# Shaping a nanobody against a DUF3303 domain-containing protein

The target, a DUF3303 domain-containing protein: MPEYAVLQSHPPDNCPMTNKAVREFLKNQFPKNPAIAKKLGIKVKQELHLDPDHQAFILFEAPNAEAVRDYLVQGGYVHFSRLSFHLVTPIAELLKQVDDMPTIY

The starting nanobody: EVQLVESGGGVVQPGGSLRLSCAASGFIFSETSMYWYRQAAGIERELIAAIDTDGNTEYVDSVKGRFTISRDNSENTMYLQMNSLRAEDTGLYYCARNVFEKSPDGDFYDLYLSWGQGTLVTVSS

The site combines a target strand, Arg82 to Leu87, with a helical patch bearing Val73, Val78 and His79. The nanobody's CDR3 loop pairs with the strand through the backbones of Tyr109 and Leu111, while CDR1 and framework side chains meet target His79.

All structures and binding outcomes here come from computation, not experiment. Numbering is sequential along each chain rather than by an antibody scheme, and residues below are the nanobody's unless marked as the target's. Each mutant is compared with the working design, the best so far.

## CDR3 along the target strand

What follows from Phe100Ile with Phe108Asp? The mutant underperforms badly in silico. Phe100 originally rests against target Ala65, Arg69 and Phe85, and Phe108 against target Ser84 and His86. Losing both rings may remove too much packing, but no reliable pose emerges to confirm this.

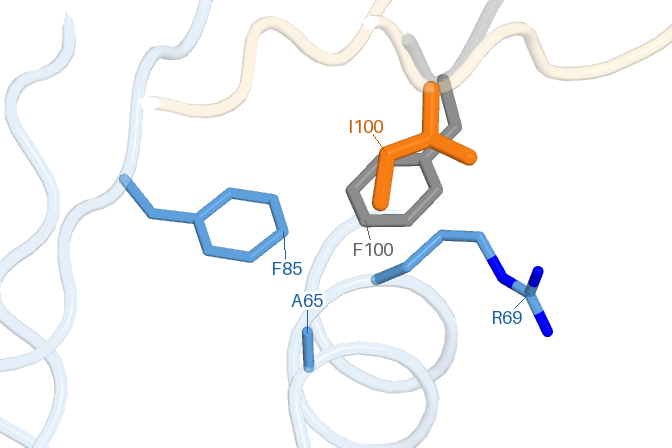
Phe100Ile near target Ala65, Arg69 and Phe85, with the old side chain gray, the new one orange and target residues blue. These views use one predicted model apiece and draw its polar contacts as dashes; the discussion ignores those that don't recur across predictions.

How do Phe108Asn, Leu111Phe, Tyr112Trp and Leu113Val fare together? They are predicted to diminish binding greatly. Leu111 normally occupies a largely hydrophobic pocket that includes target Leu72, Val73 and Leu83. A ring might crowd it, though this mutant cannot be placed with confidence.

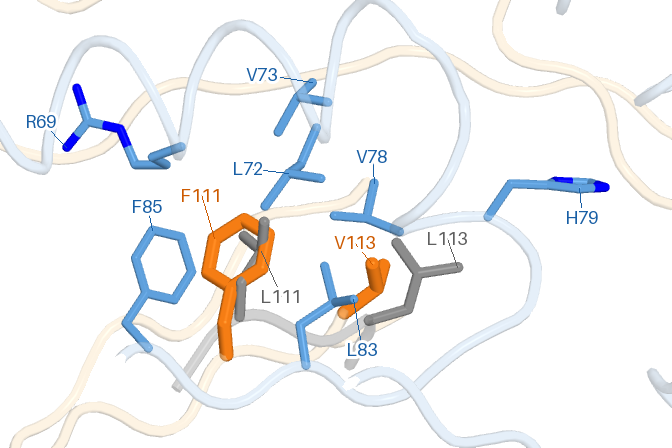
Leu111Phe and Leu113Val among target Leu72, Val73, Val78 and Leu83.

What about Asn98Val with Phe108His? This pair outperforms the start in silico and becomes the working design. Val98 keeps the contact with target Val73, plausibly a better match for a nonpolar side chain. His108 stays against target His86 but leaves target Ser84. Asp110 loses its salt bridge and Tyr37 one hydrogen bond, so the contacts do not fully explain the gain.

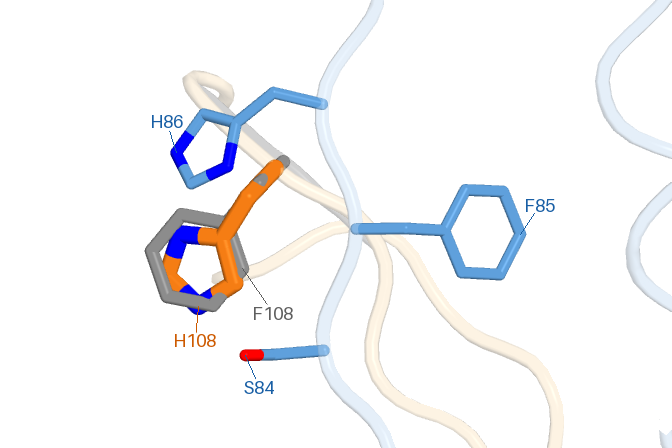
Phe108His beside target Ser84, Phe85 and His86.

What do Ile28Arg, Ser33Val, Asp107Arg and Asp110Thr do? They are predicted to boost binding, and all four join the working design. In CDR1, Val33 reaches target Val73, where serine made no lasting contact, while position 28 stays free. The backbone hydrogen bond at 107 moves from target His86 to Leu87, and position 110 still only grazes the strand. His108 gains a hydrogen bond to target Ser84. Extra hydrophobic cover and strand pairing may both contribute.

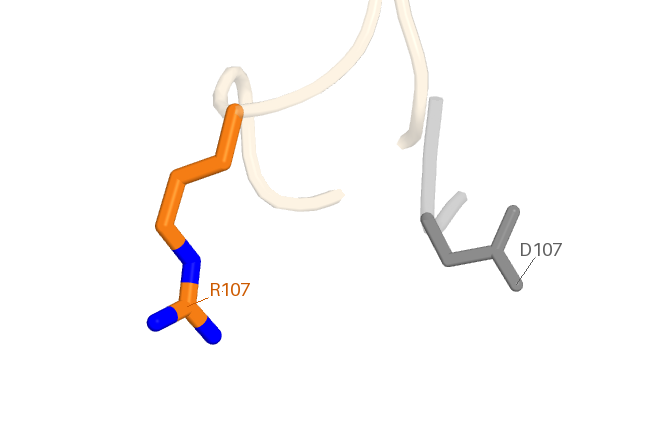
Asp107Arg, with the old binder laid onto the new pose and no target residue near enough to draw.

## The pocket and its borders

How does the design respond to Tyr109Phe, Thr110Tyr, Leu111Trp and Tyr112Trp? Predicted binding diminishes sharply. This stretch normally pairs with target Leu83 and Phe85 and fills the pocket. The added bulk may not fit, although there is no dependable pose to inspect.

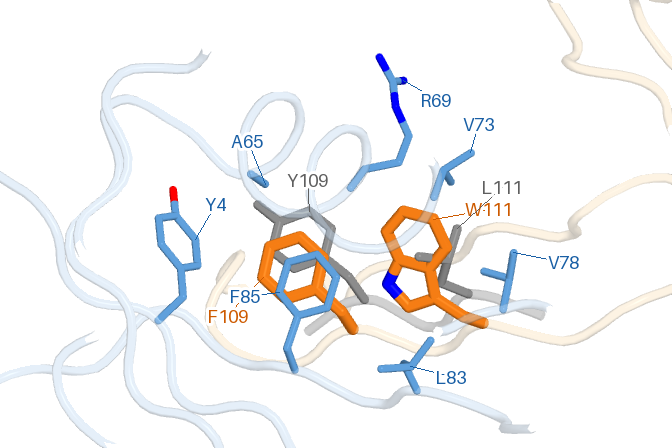
Leu111Trp and Tyr109Phe, laid onto the earlier pose, near target Ala65, Val73, Leu83 and Phe85.

Where does Tyr35Arg with Thr110Ala lead? The mutant underperforms in silico. Tyr35 lies against target His79, whereas arginine only brushes the helical patch, and both Val33 and Val98 lose target Val73. Position 110 has little contact either way, so the missing ring is the likelier cause.

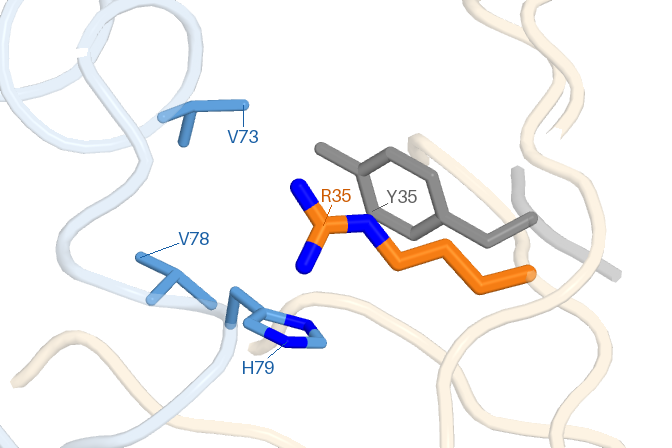
Tyr35Arg beside target Val73, Val78 and His79.

What comes of Phe100Gln with Leu111Trp? The pair underperforms by a wide margin in silico. Polar glutamine replaces the ring covering target Arg69 and Phe85, while tryptophan demands more pocket space than leucine. With the pose uncertain, either could be responsible.

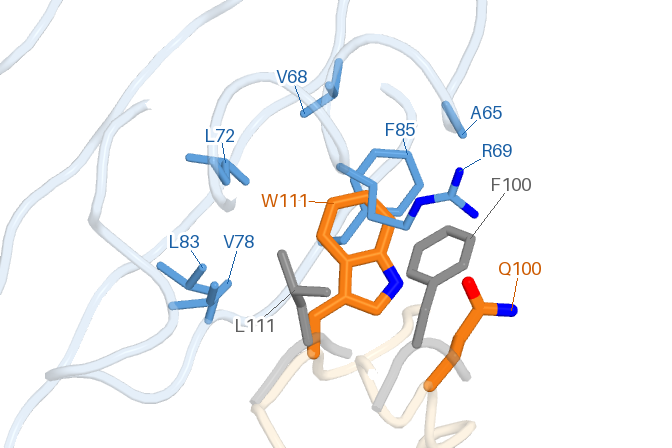
Leu111Trp and Phe100Gln near target Arg69, Leu72, Leu83 and Phe85.

## Around target Arg82

How does Tyr109Phe with Tyr112Asp compare? It is predicted to diminish binding severely. Phe109 keeps tyrosine's contacts and adds target Tyr4. Asp112 trades packing on target Arg82 for a salt bridge, and Tyr37 loses its hydrogen bond to target His79. A charge pair may be a poor substitute for a ring against arginine, though the lost hydroxyl at 109 could also matter.

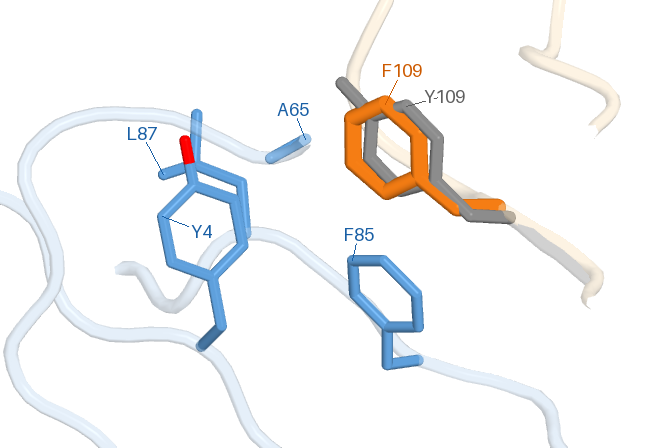
Tyr109Phe among target Tyr4, Ala65, Phe85 and Leu87.

What is the effect of Glu31Arg with Thr110Asp? The mutant roughly ties in silico, so the working design stands. Position 31 has no lasting target contact with either charge, and Asp110, like threonine, only skims the strand. Both positions appear peripheral.

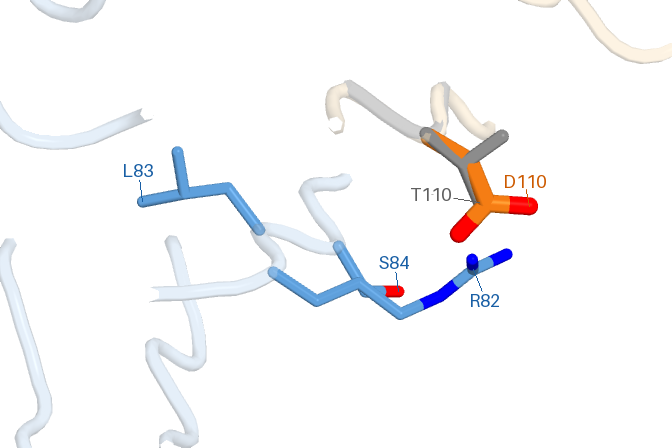
Thr110Asp alongside target Arg82, Leu83 and Ser84.

And Thr110Val with Tyr112Trp? This mutant underperforms heavily in silico. Val110 remains marginal, and Trp112 lies against target Arg82 as tyrosine does. Val33 loses target Val73, but the contacts hardly account for so large a drop.

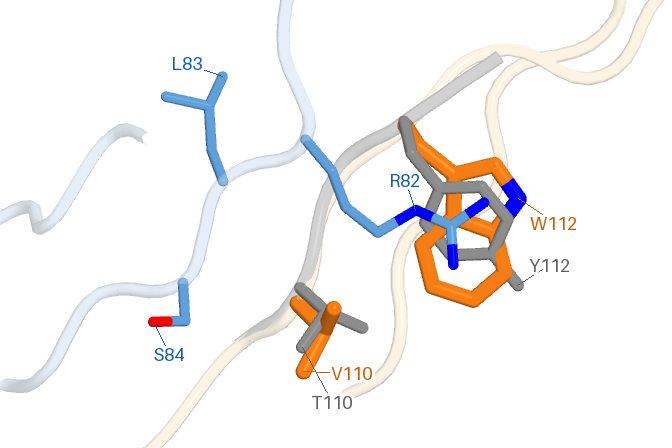
Thr110Val and Tyr112Trp beside target Arg82, Leu83 and Ser84.

What happens with Phe29Val, Val98Leu, Glu101Arg and Thr110Asp? Together they are predicted to diminish binding. Leu98 extends from target Val73 to Val78, while Val33 loses its contact, perhaps displaced by the longer side chain. Position 110 stays marginal. Positions 29 and 101 remain off the interface but could affect loop shape.

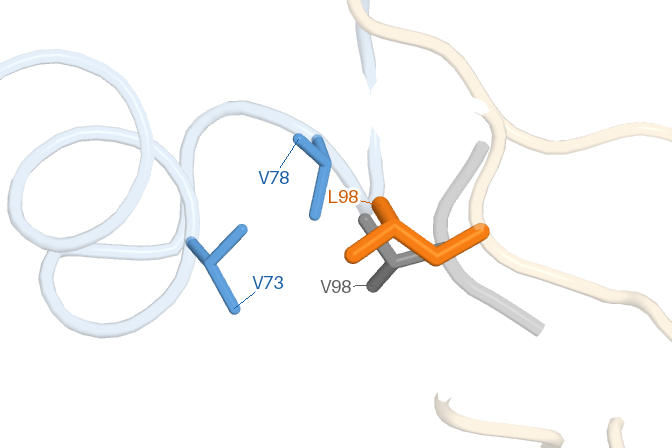
Val98Leu next to target Val73 and Val78.

How does Thr110Val fare with Tyr112Val? In silico, it greatly underperforms. The short Val112 scarcely reaches target Arg82, Val110 only grazes the strand, and His108 loses its hydrogen bond to target Ser84. Tyrosine seems to suit 112 specifically, although Thr110Val accompanies both valine here and tryptophan earlier and may share the blame.

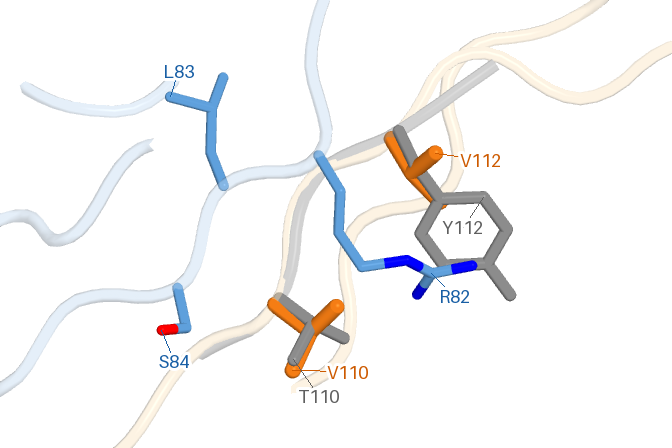
Thr110Val and Tyr112Val near target Arg82, Leu83 and Ser84.

## The target's helical patch

What does Val98Ile with Leu113Asp bring? Predicted binding diminishes steeply. Ile98 adds target Val78 to its contacts, and Asp113 sets a charge against that same nonpolar residue, previously met by leucine. The pose shifts, and Tyr35 and Tyr37 lose their hold on target His79. Burying a carboxylate is a plausible cost.

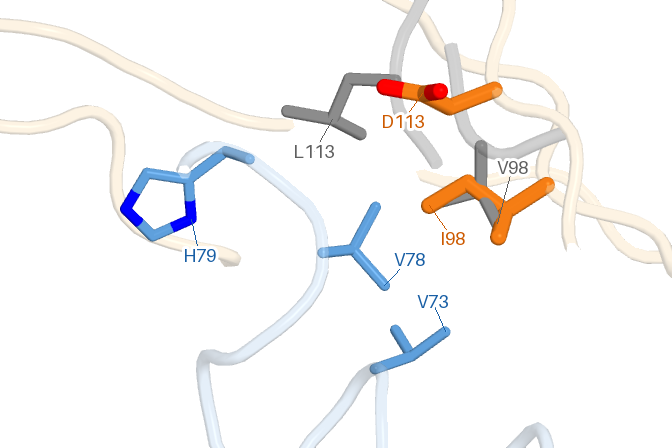
Val98Ile and Leu113Asp by target Val73, Val78 and His79.

What about Tyr109Val with Leu111Tyr? The mutant falls far short, underperforming the working design in silico. Both strand-pairing residues change: valine offers less surface to target Ala65 and Phe85, and tyrosine brings bulk and a hydroxyl to the pocket. These remain inferences, since no trustworthy pose results.

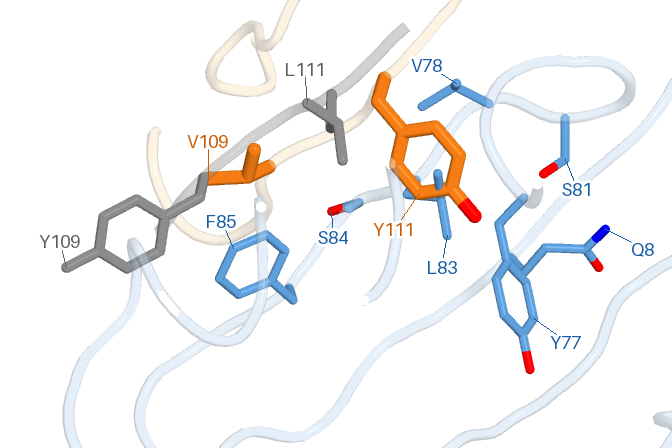
Leu111Tyr and Tyr109Val, laid onto the earlier pose, near target Tyr77, Val78, Leu83 and Phe85.

How do Val33Tyr, Tyr35Trp, Leu111Phe and Leu113Trp perform? They are predicted to diminish binding greatly. Tyr33, Trp35 and Trp113 keep their predecessors' packing and add hydrogen bonds to target Gln74, His79 and the Val78 backbone, respectively. Phe111, however, loses the backbone bond to target Leu83, and His108 its bond to target Ser84. The larger rings may pry CDR3 from the strand.

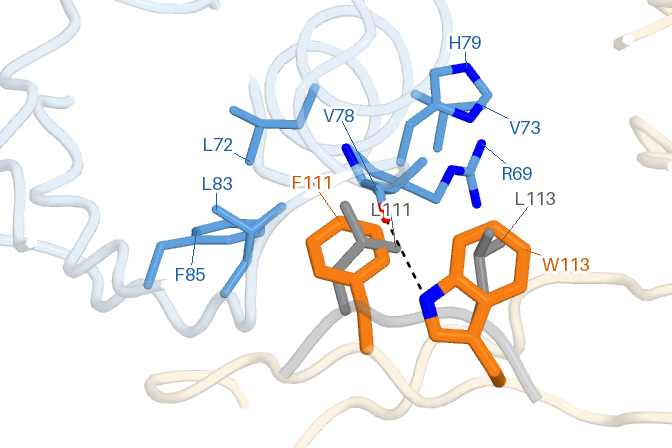
Leu111Phe and Leu113Trp among target Leu72, Val78, His79 and Leu83.

What follows from Tyr35Ile with Phe100Asp? The pair underperforms severely in silico. Ile35 and framework Leu47 both lose target His79. Asp100 forms a salt bridge with target Arg69 but gives up the ring's packing there and on target Phe85. Again, a charge pair does not appear to repay lost aromatic surface.

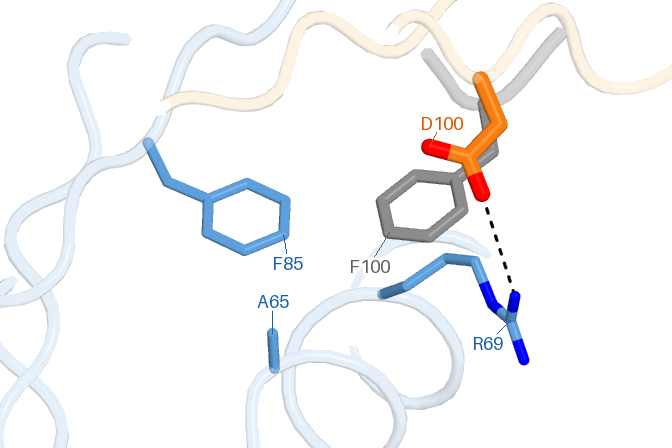
Phe100Asp beside target Ala65, Arg69 and Phe85.

Where does Val98Asp with Thr110Asp land? It is predicted to diminish binding. Asp98 still meets target Val73, Val33 loses that contact, and position 110 remains marginal. Because Thr110Asp appears in the earlier tie, charge against the nonpolar patch is the likelier cause.

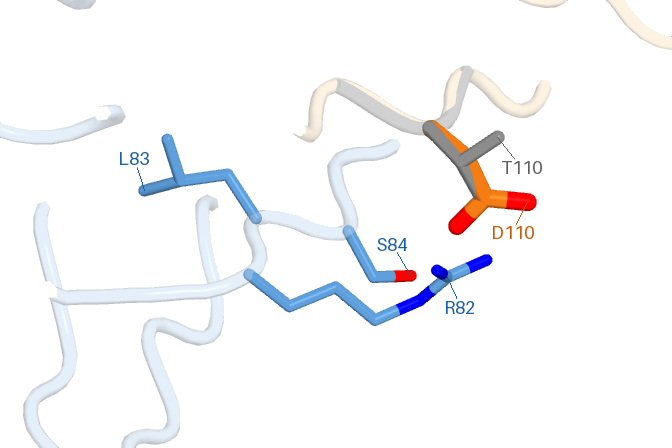
Thr110Asp near target Arg82, Leu83 and Ser84.

## The whole interface

The best design carries Ile28Arg, Ser33Val, Asn98Val, Asp107Arg, Phe108His and Asp110Thr. It far outperforms the start in silico, with moderate confidence in its modelled interface.

Its sequence: EVQLVESGGGVVQPGGSLRLSCAASGFRFSETVMYWYRQAAGIERELIAAIDTDGNTEYVDSVKGRFTISRDNSENTMYLQMNSLRAEDTGLYYCARVVFEKSPDGRHYTLYLSWGQGTLVTVSS

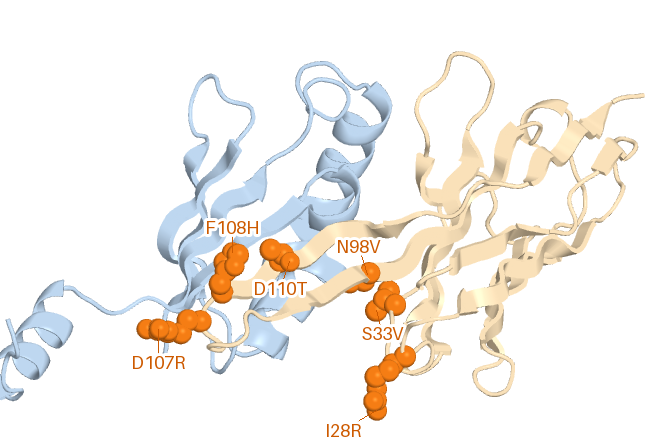
The whole complex, with the target pale blue, the nanobody pale orange and side chains that differ from the start as orange spheres.

The predictions favor a CDR3 whose backbone pairs with the target strand at positions 107, 109 and 111, with leucine at 111 filling the pocket. Around it, they favor compact nonpolar side chains, Val33 and Val98 on target Val73 and Leu113 on target Val78. Rings complete the interface: Tyr35 and Tyr37 at target His79, Phe100 and Tyr109 at target Phe85, His108 at target His86, and Tyr112 at target Arg82.

Since the changes come in groups, these preferences are inferred. They argue against aromatic bulk at 111, acidic residues at 98 or 113, and trading a packed ring for a salt bridge. Added contacts alone are no sign of better predicted binding, especially when strand pairing is lost.